Biochemist: The target is a VRR-NUC domain-containing protein from Eubacteriales, with this sequence: MRENVIERALRDAIKKQGGWCLKFVSPGTAGVPDRICLLPGGVIAFAELKAPGKHIKDGSLQEFWGKELDRMDFHWCEINTTEDAKALARYLGNLSRLRTGKEVSRRE

The starting nanobody, numbered sequentially like the target, is: QVQLVESGGGLVQPGGRLRLSCAASGFDFSKYWMQWYRQSPGTERELVAAISKTESSADYGDSVKGRFTISRDNAKTTVYLEMNSLKPEDTATYYCSAYRRYRQYWGRGTQVTVSS

Folding the sequences together gives this model.
Amino acid sequence: MRENVIERALRDAIKKQGGWCLKFVSPGTAGVPDRICLLPGGVIAFAELKAPGKHIKDGSLQEFWGKELDRMDFHWCEINTTEDAKALARYLGNLSRLRTGKEVSRRE
Amino acid sequence: QVQLVESGGGLVQPGGRLRLSCAASGFDFSKYWMQWYRQSPGTERELVAAISKTESSADYGDSVKGRFTISRDNAKTTVYLEMNSLKPEDTATYYCSAYRRYRQYWGRGTQVTVSS
Repeated sequence: MRENVIERALRDAIKKQGGWCLKFVSPGTAGVPDRICLLPGGVIAFAELKAPGKHIKDGSLQEFWGKELDRMDFHWCEINTTEDAKALARYLGNLSRLRTGKEVSRRE
Repeated sequence: QVQLVESGGGLVQPGGRLRLSCAASGFDFSKYWMQWYRQSPGTERELVAAISKTESSADYGDSVKGRFTISRDNAKTTVYLEMNSLKPEDTATYYCSAYRRYRQYWGRGTQVTVSS
């Protein structure tokens, strides 16, 4: 399974939940997560995409930013499969519906 | 080995109260968002309440807002659901859940039955 397939699955799954999954870029700051997911109700998550069997290395800038996002109470995830991408989208969608009190543009 | 063990369910009359507990072990509890879900027969599992890692925010479904309170004790690695003014429609199996990164862990559930 390739990383671009996972990216598409995450984008599609987030959109079905009424949100947007965008490329996250911080010029001049290395190691920020690949994606930012935004859903109604102020729901935000950051996602790092890795091919199956690949993980964020200890001591990396990616690990640093993951720990910082966790410390600040943001959702941050390493996503390795299309199943993980769908699971993240379902969770964020549940949280979005909880906060807004309504069903957003969910996939049937 | 990750474990989430719910307790405190039972049979109560309408208007009653219960306090659910979820004891967690096998992971760094303080790094996880904690949730309570519930499921009635023939329905999908629904998110009822969620609490952040630092307790900076808590969210509730409209049907339970003002009646249920989620809280956590990181020193005891336990999440709670205080349920007041219980109604028959609150009857369900309640599941504790922990979420971080690409992992969501589930407890086995505790039954809450609200009936005359």

Structural biologist: Every structure and outcome here is computed, so "stabilize" and "destabilize" describe predictions rather than measurements.

Biochemist: Trial 1 changes the binder's CDR3, with Y to P at position 99 and Y to T at position 102. What happens?

Structural biologist: The pair is predicted to destabilize the complex, so we keep the starting design. Binder Y99 lies against target C77, L88 and Y91, whereas proline reaches only Y91. T102 trades contact with target E78 for a backbone hydrogen bond to D84. The pose also shifts, and binder K53 loses its salt bridge to target D73.

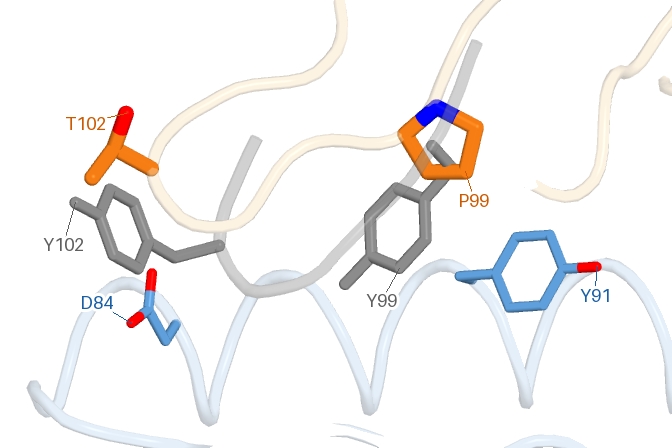
Y to P at position 99 and Y to T at position 102 near target D84 and Y91, with the old binder overlaid on the new pose, old side chains gray, new ones orange and target residues blue. Only one of the repeated predictions is pictured each time, with dashes for its possible hydrogen bonds; the text goes by what most predictions agree on, which may be fewer bonds.

Biochemist: Trial 2 has Y to D at position 99 and R to W at position 100.

Structural biologist: These are predicted to destabilize the complex and are dropped. Aspartate, small and charged, only grazes target Y91, leaving a largely hydrophobic patch uncovered. Tryptophan finds no lasting partner to replace binder R100's salt bridge with target D70. Either loss could matter.

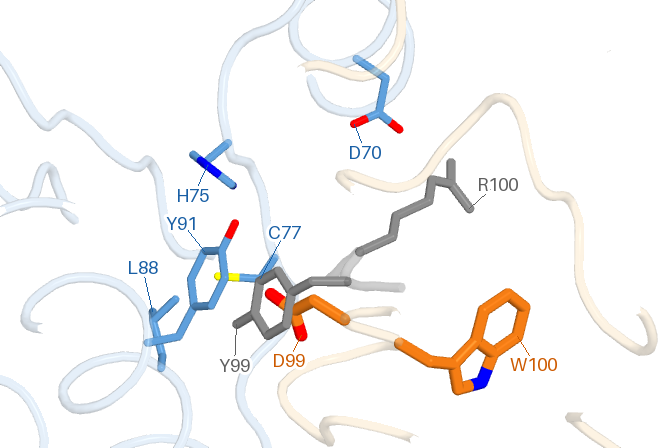
Y to D at position 99 and R to W at position 100, with target D70, L88 and Y91.

Biochemist: And trial 3, with W to Y at position 33, in CDR1, and Y to F at position 99?

Structural biologist: Together they are predicted to stabilize the complex greatly, giving the best design so far. Binder Y33 keeps tryptophan's contact with target H75 and adds packing and hydrogen bonds to the neighboring loop residue D73. F99 loses target C77 but stays against L88 and Y91, a helical surface that plausibly suits a nonpolar ring. The credit can't be divided between them.

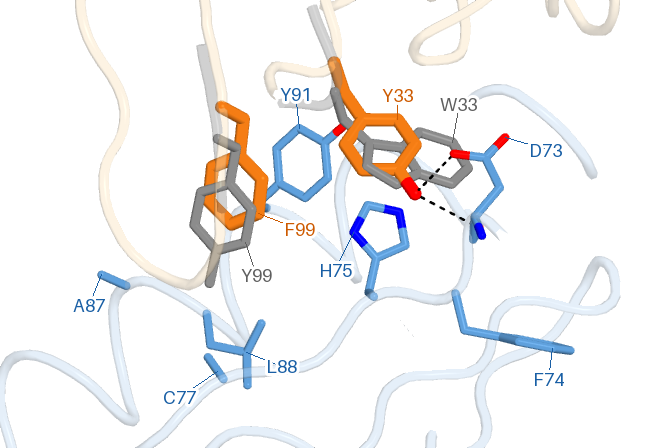
W to Y at position 33 and Y to F at position 99, with target D73, H75, L88 and Y91.

Biochemist: Trial 4 brings T to N at position 54 and E to F at position 55, both in CDR2, plus R to N at position 101.

Structural biologist: This set is predicted to stabilize the complex and becomes the best design so far. Neither old CDR2 residue holds a consistent contact. Now binder N54 hydrogen-bonds to target D73 and the backbone of D70 and R71, at the end of a helix, while F55 rests against M72 and D73. Removing glutamate may also help beside this acidic patch. Binder N101 keeps target C77 and exchanges W76 for a hydrogen bond to E78's backbone.

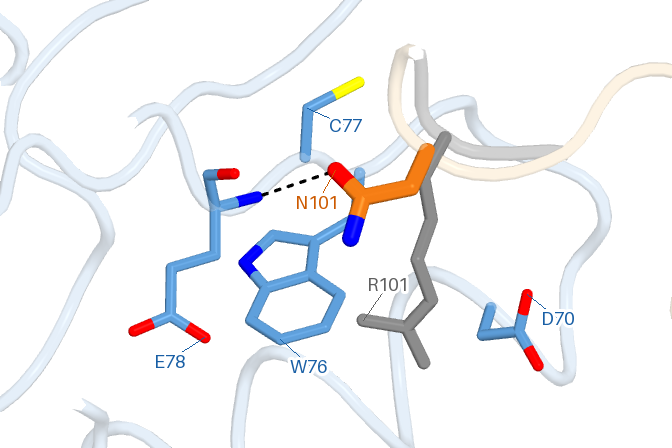
R to N at position 101, with target W76, C77 and E78.

Biochemist: What about trial 5: F to N at position 55, F to W at position 99 and Y to S at position 102?

Structural biologist: Predicted stability is about unchanged, so they aren't adopted. Binder N55 lets go of the target, and S102 retains target D84 but loses E78 and I79. W99 still covers target L88 and Y91 and adds A87, suggesting room for a larger aromatic, though gains and losses may be cancelling.

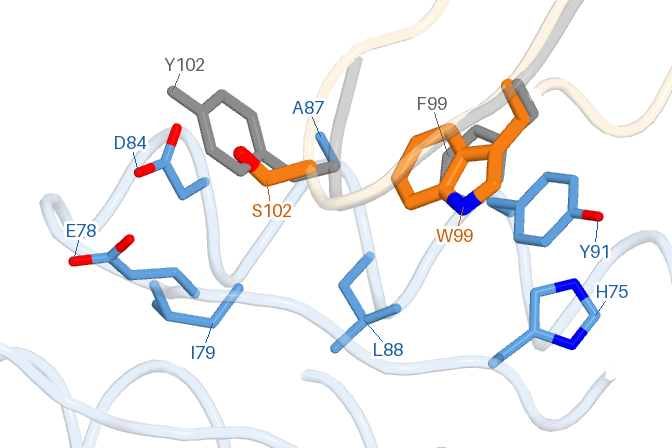
F to W at position 99 and Y to S at position 102, with target D84, A87, L88 and Y91.

Biochemist: Trial 6 stays in CDR2: K to R at position 53, F to L at position 55 and S to R at position 56.

Structural biologist: The combination is predicted to destabilize the complex, and we set it aside. Binder R53 preserves lysine's salt bridges to target D70 and D73, but neither L55 nor R56 settles against the target, and N54 loses its hydrogen bonds to D73. Extra positive charge apparently doesn't compensate for a looser fit.

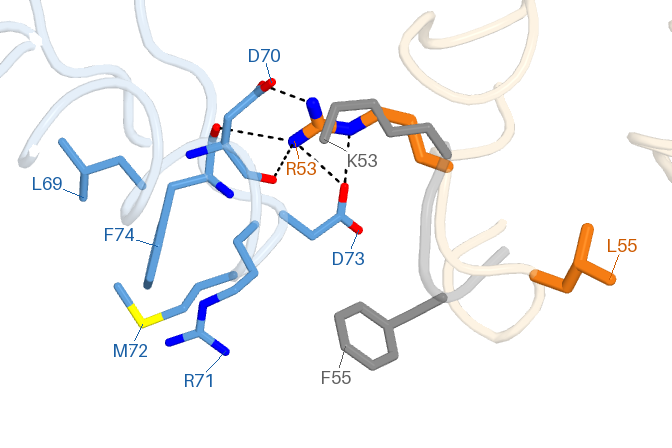
K to R at position 53 and F to L at position 55, with target D70, M72 and D73.

Biochemist: Trial 7 is N to Q at position 54, S to Y at position 56 and D to R at position 59.

Structural biologist: These mutations are predicted to destabilize the complex and aren't kept. The longer Q54 misses the target's D70 and R71 backbone, and Y56, like serine, only brushes D73. Binder R59 gains contacts, including target G41 and L95, but replaces a salt bridge to target R99 with a like charge. More contacts need not mean a better design.

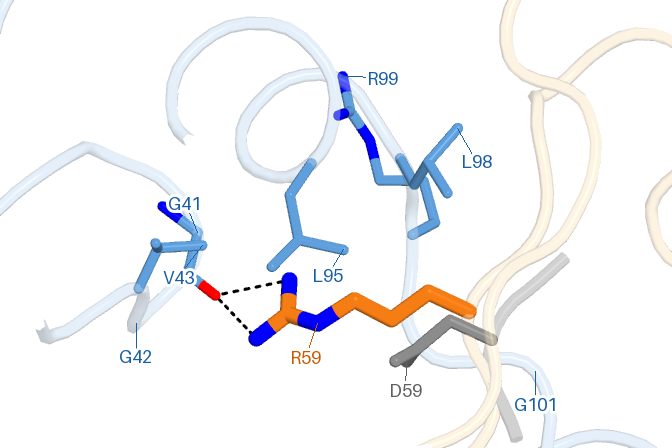
D to R at position 59, with target G41, L95, L98 and R99.

Biochemist: In trial 8 we have Q to E at position 35, S to H at position 52 and N to W at position 54.

Structural biologist: That is predicted to destabilize the complex severely, so the trial 4 design stays. Binder E35 keeps glutamine's hydrogen bond to target Y91, and H52 still bonds to D73 while adding target R99. But W54 loses asparagine's bonds to target R71 and D73, and binder F55 comes off M72. Bulky rings may crowd this part of CDR2.

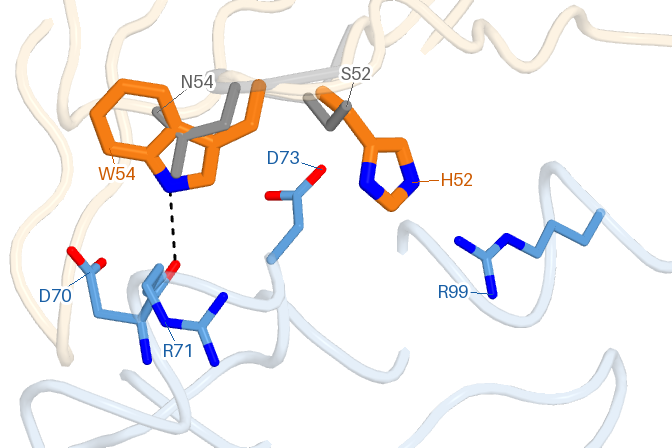
S to H at position 52 and N to W at position 54, with target D70, R71, D73 and R99.

Biochemist: How does trial 9 fare, with Y to S at position 33, F to D at position 55 and N to G at position 101?

Structural biologist: It is predicted to destabilize the complex and is discarded. Binder S33 bonds to target Y91 but abandons D73 and H75. D55 disengages, leaving a negative charge near target D73. G101 swaps target C77 and E78 for a backbone hydrogen bond to H75. All these side chains shrink, so lost packing is a plausible cause.

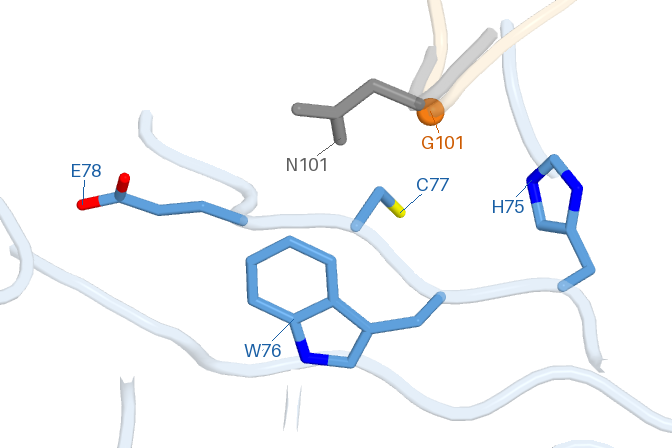
N to G at position 101, with target H75, C77 and E78.

Biochemist: Trial 10 makes K to P at position 53, S to G at position 56 and Y to V at position 102.

Structural biologist: The trio is predicted to stabilize the complex, making this the best design so far. The contacts don't explain why. Binder P53 lies against target D73 but gives up lysine's salt bridges, G56 remains marginal, and V102 keeps D84 while losing E78 and I79. Proline's rigidity and glycine's backbone freedom might favor the bound shape of CDR2, but that is conjecture.

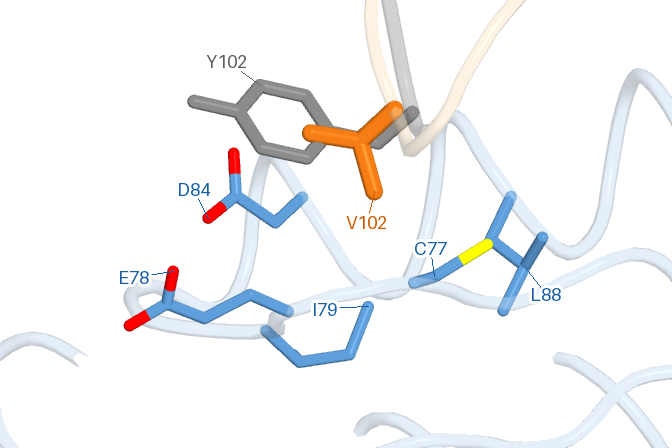
Y to V at position 102, with target E78, I79 and D84.

Biochemist: Trial 11 has Y to L at position 33, F to L at position 55 and R to G at position 100.

Structural biologist: They are predicted to destabilize the complex sharply, and none is retained. Binder L33 touches target H75 and Y91 but loses D73, L55 loses M72, and G100 cannot form the salt bridge to D70. As in trial 2, removing binder R100 accompanies a setback, though never as the only mutation.

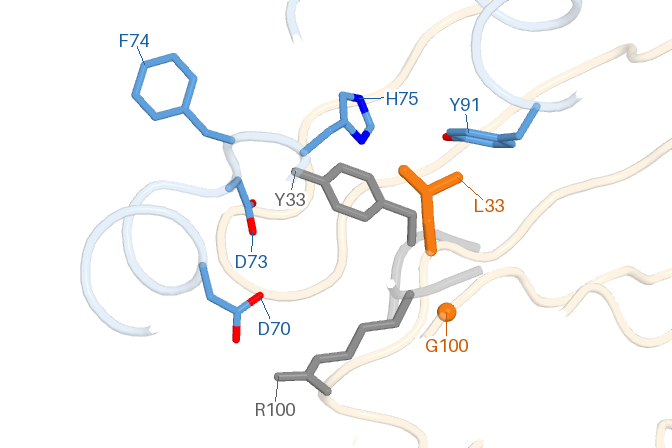
Y to L at position 33 and R to G at position 100, with target D70, D73, H75 and Y91.

Biochemist: What of trial 12: S to T at position 52, N to R at position 101 and V to A at position 102?

Structural biologist: The complex is predicted to be about as stable, so we stay with trial 10. Binder T52 preserves the hydrogen bond to target D73, and A102 still touches D84. R101 trades target C77 and E78 for W76 and a salt bridge to D70, which looks like an even exchange.

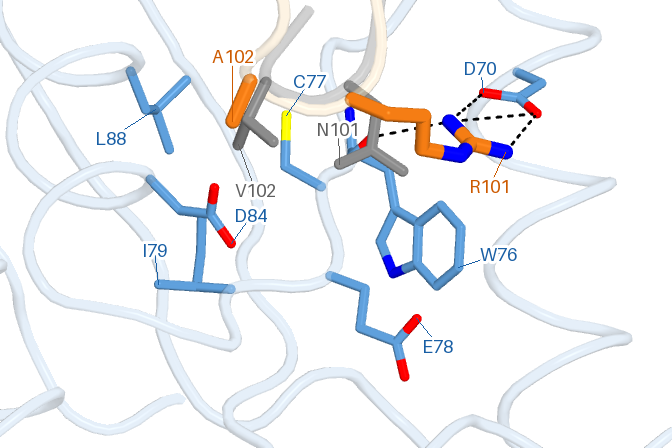
N to R at position 101 and V to A at position 102, with target D70, W76, E78 and D84.

Biochemist: Trial 13 combines S to T at position 52, N to T at position 54 and F to L at position 55.

Structural biologist: No real change in stability is predicted, and they aren't carried forward. Both threonines hydrogen-bond to target D73, as does L55's backbone, while the contacts these positions make with target D70, R71 and M72 disappear. Those seem dispensable here, so L55 alone is unlikely to explain trial 11.

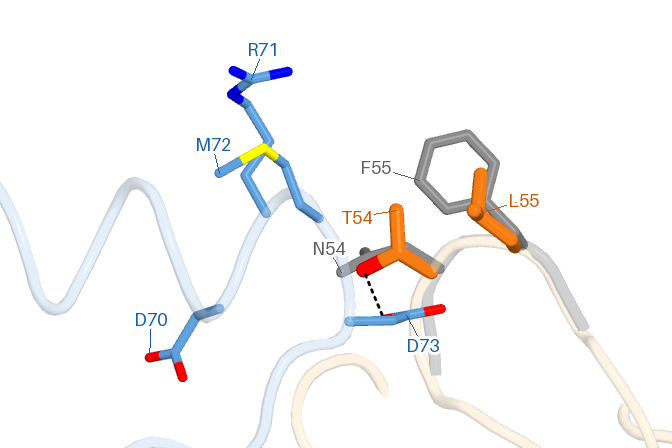
N to T at position 54 and F to L at position 55, with target D70, R71, M72 and D73.

Biochemist: And trial 14, with Y to F at position 33, N to S at position 54 and V to A at position 102?

Structural biologist: Predicted stability holds level, leaving the best design so far in place. Binder F33 loses tyrosine's hydrogen bond but lies against target D73, F74 and H75, so the ring may matter more than the hydroxyl. S54 still bonds to target D73, and A102 touches C77 and D84. Binder R103 gains a salt bridge to D84, which could mask a loss.

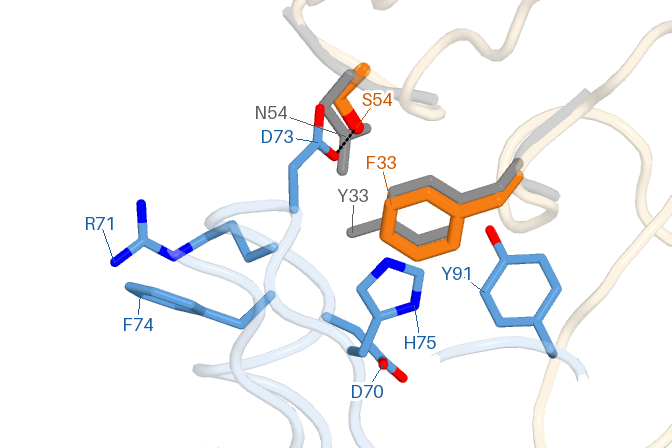
Y to F at position 33 and N to S at position 54, with target D73, F74 and H75.

Biochemist: Trial 15 pairs F to V at position 55 with F to N at position 99.

Structural biologist: This is predicted to destabilize the complex heavily and is rejected. Binder V55 keeps target D73 but loses M72, and N99 keeps Y91 but loses L88. Since trials 5 and 13 tolerate losing M72, I suspect position 99, where proline and aspartate also fail to reach L88.

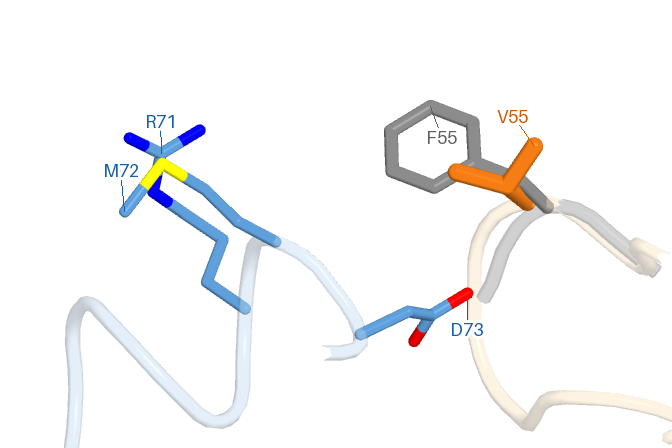
F to V at position 55, with target R71, M72 and D73.

Biochemist: Trial 16 is Q to N at position 35, S to R at position 52 and D to S at position 59.

Structural biologist: The set is predicted to destabilize the complex, so it is dropped. Binder N35 keeps its bond to target Y91. R52 still contacts target D73 but brings positive charge close to target R99, just as S59 reduces the salt bridge with that arginine to a hydrogen bond. The charge balance there probably suffers.

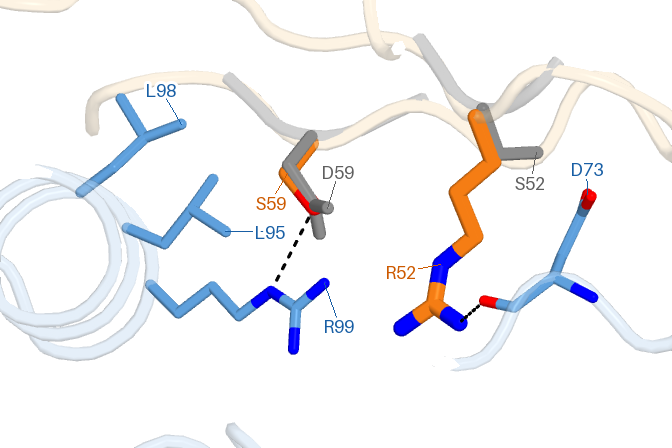
S to R at position 52 and D to S at position 59, with target D73, L98 and R99.

Biochemist: Which design is best overall, and what does this target want?

Structural biologist: The trial 10 design, which also carries the mutations from trials 3 and 4. It is predicted to form a far more stable complex than the starting nanobody, with a confidently modelled interface: QVQLVESGGGLVQPGGRLRLSCAASGFDFSKYYMQWYRQSPGTERELVAAISPNFGSADYGDSVKGRFTISRDNAKTTVYLEMNSLKPEDTATYYCSAFRNVRQYWGRGTQVTVSS

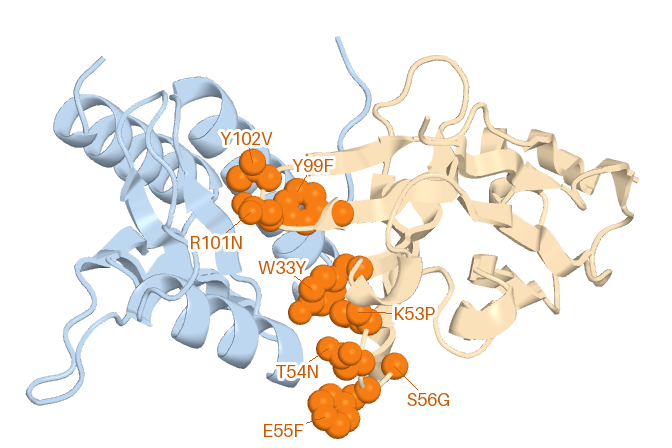
The whole final complex, with the target pale blue, the binder pale orange and side chains that differ from the start as orange spheres.

Structural biologist: Every trial combines mutations, so preferences at single positions are inferences. The predictions favor aromatics at binder positions 33 and 99: tyrosine or phenylalanine against target D73 and H75, and phenylalanine, or possibly tryptophan, against target L88 and Y91. Around target D73 they favor compact hydrogen-bonding residues, serine or threonine at binder position 52 and asparagine, serine or threonine at 54, accompanied in the best design by P53, F55 and G56.

They also favor keeping the salt bridges from binder R100 to target D70 and from binder D59 to target R99. Binder Q35 bonds to target Y91 and framework L47 rests against target N94 and L98, though their importance isn't established. Binder positions 55, 101 and 102 appear more forgiving. The things to avoid are non-aromatic residues at 33 or 99, bulk at 52 or 54, and positive charge facing target R99.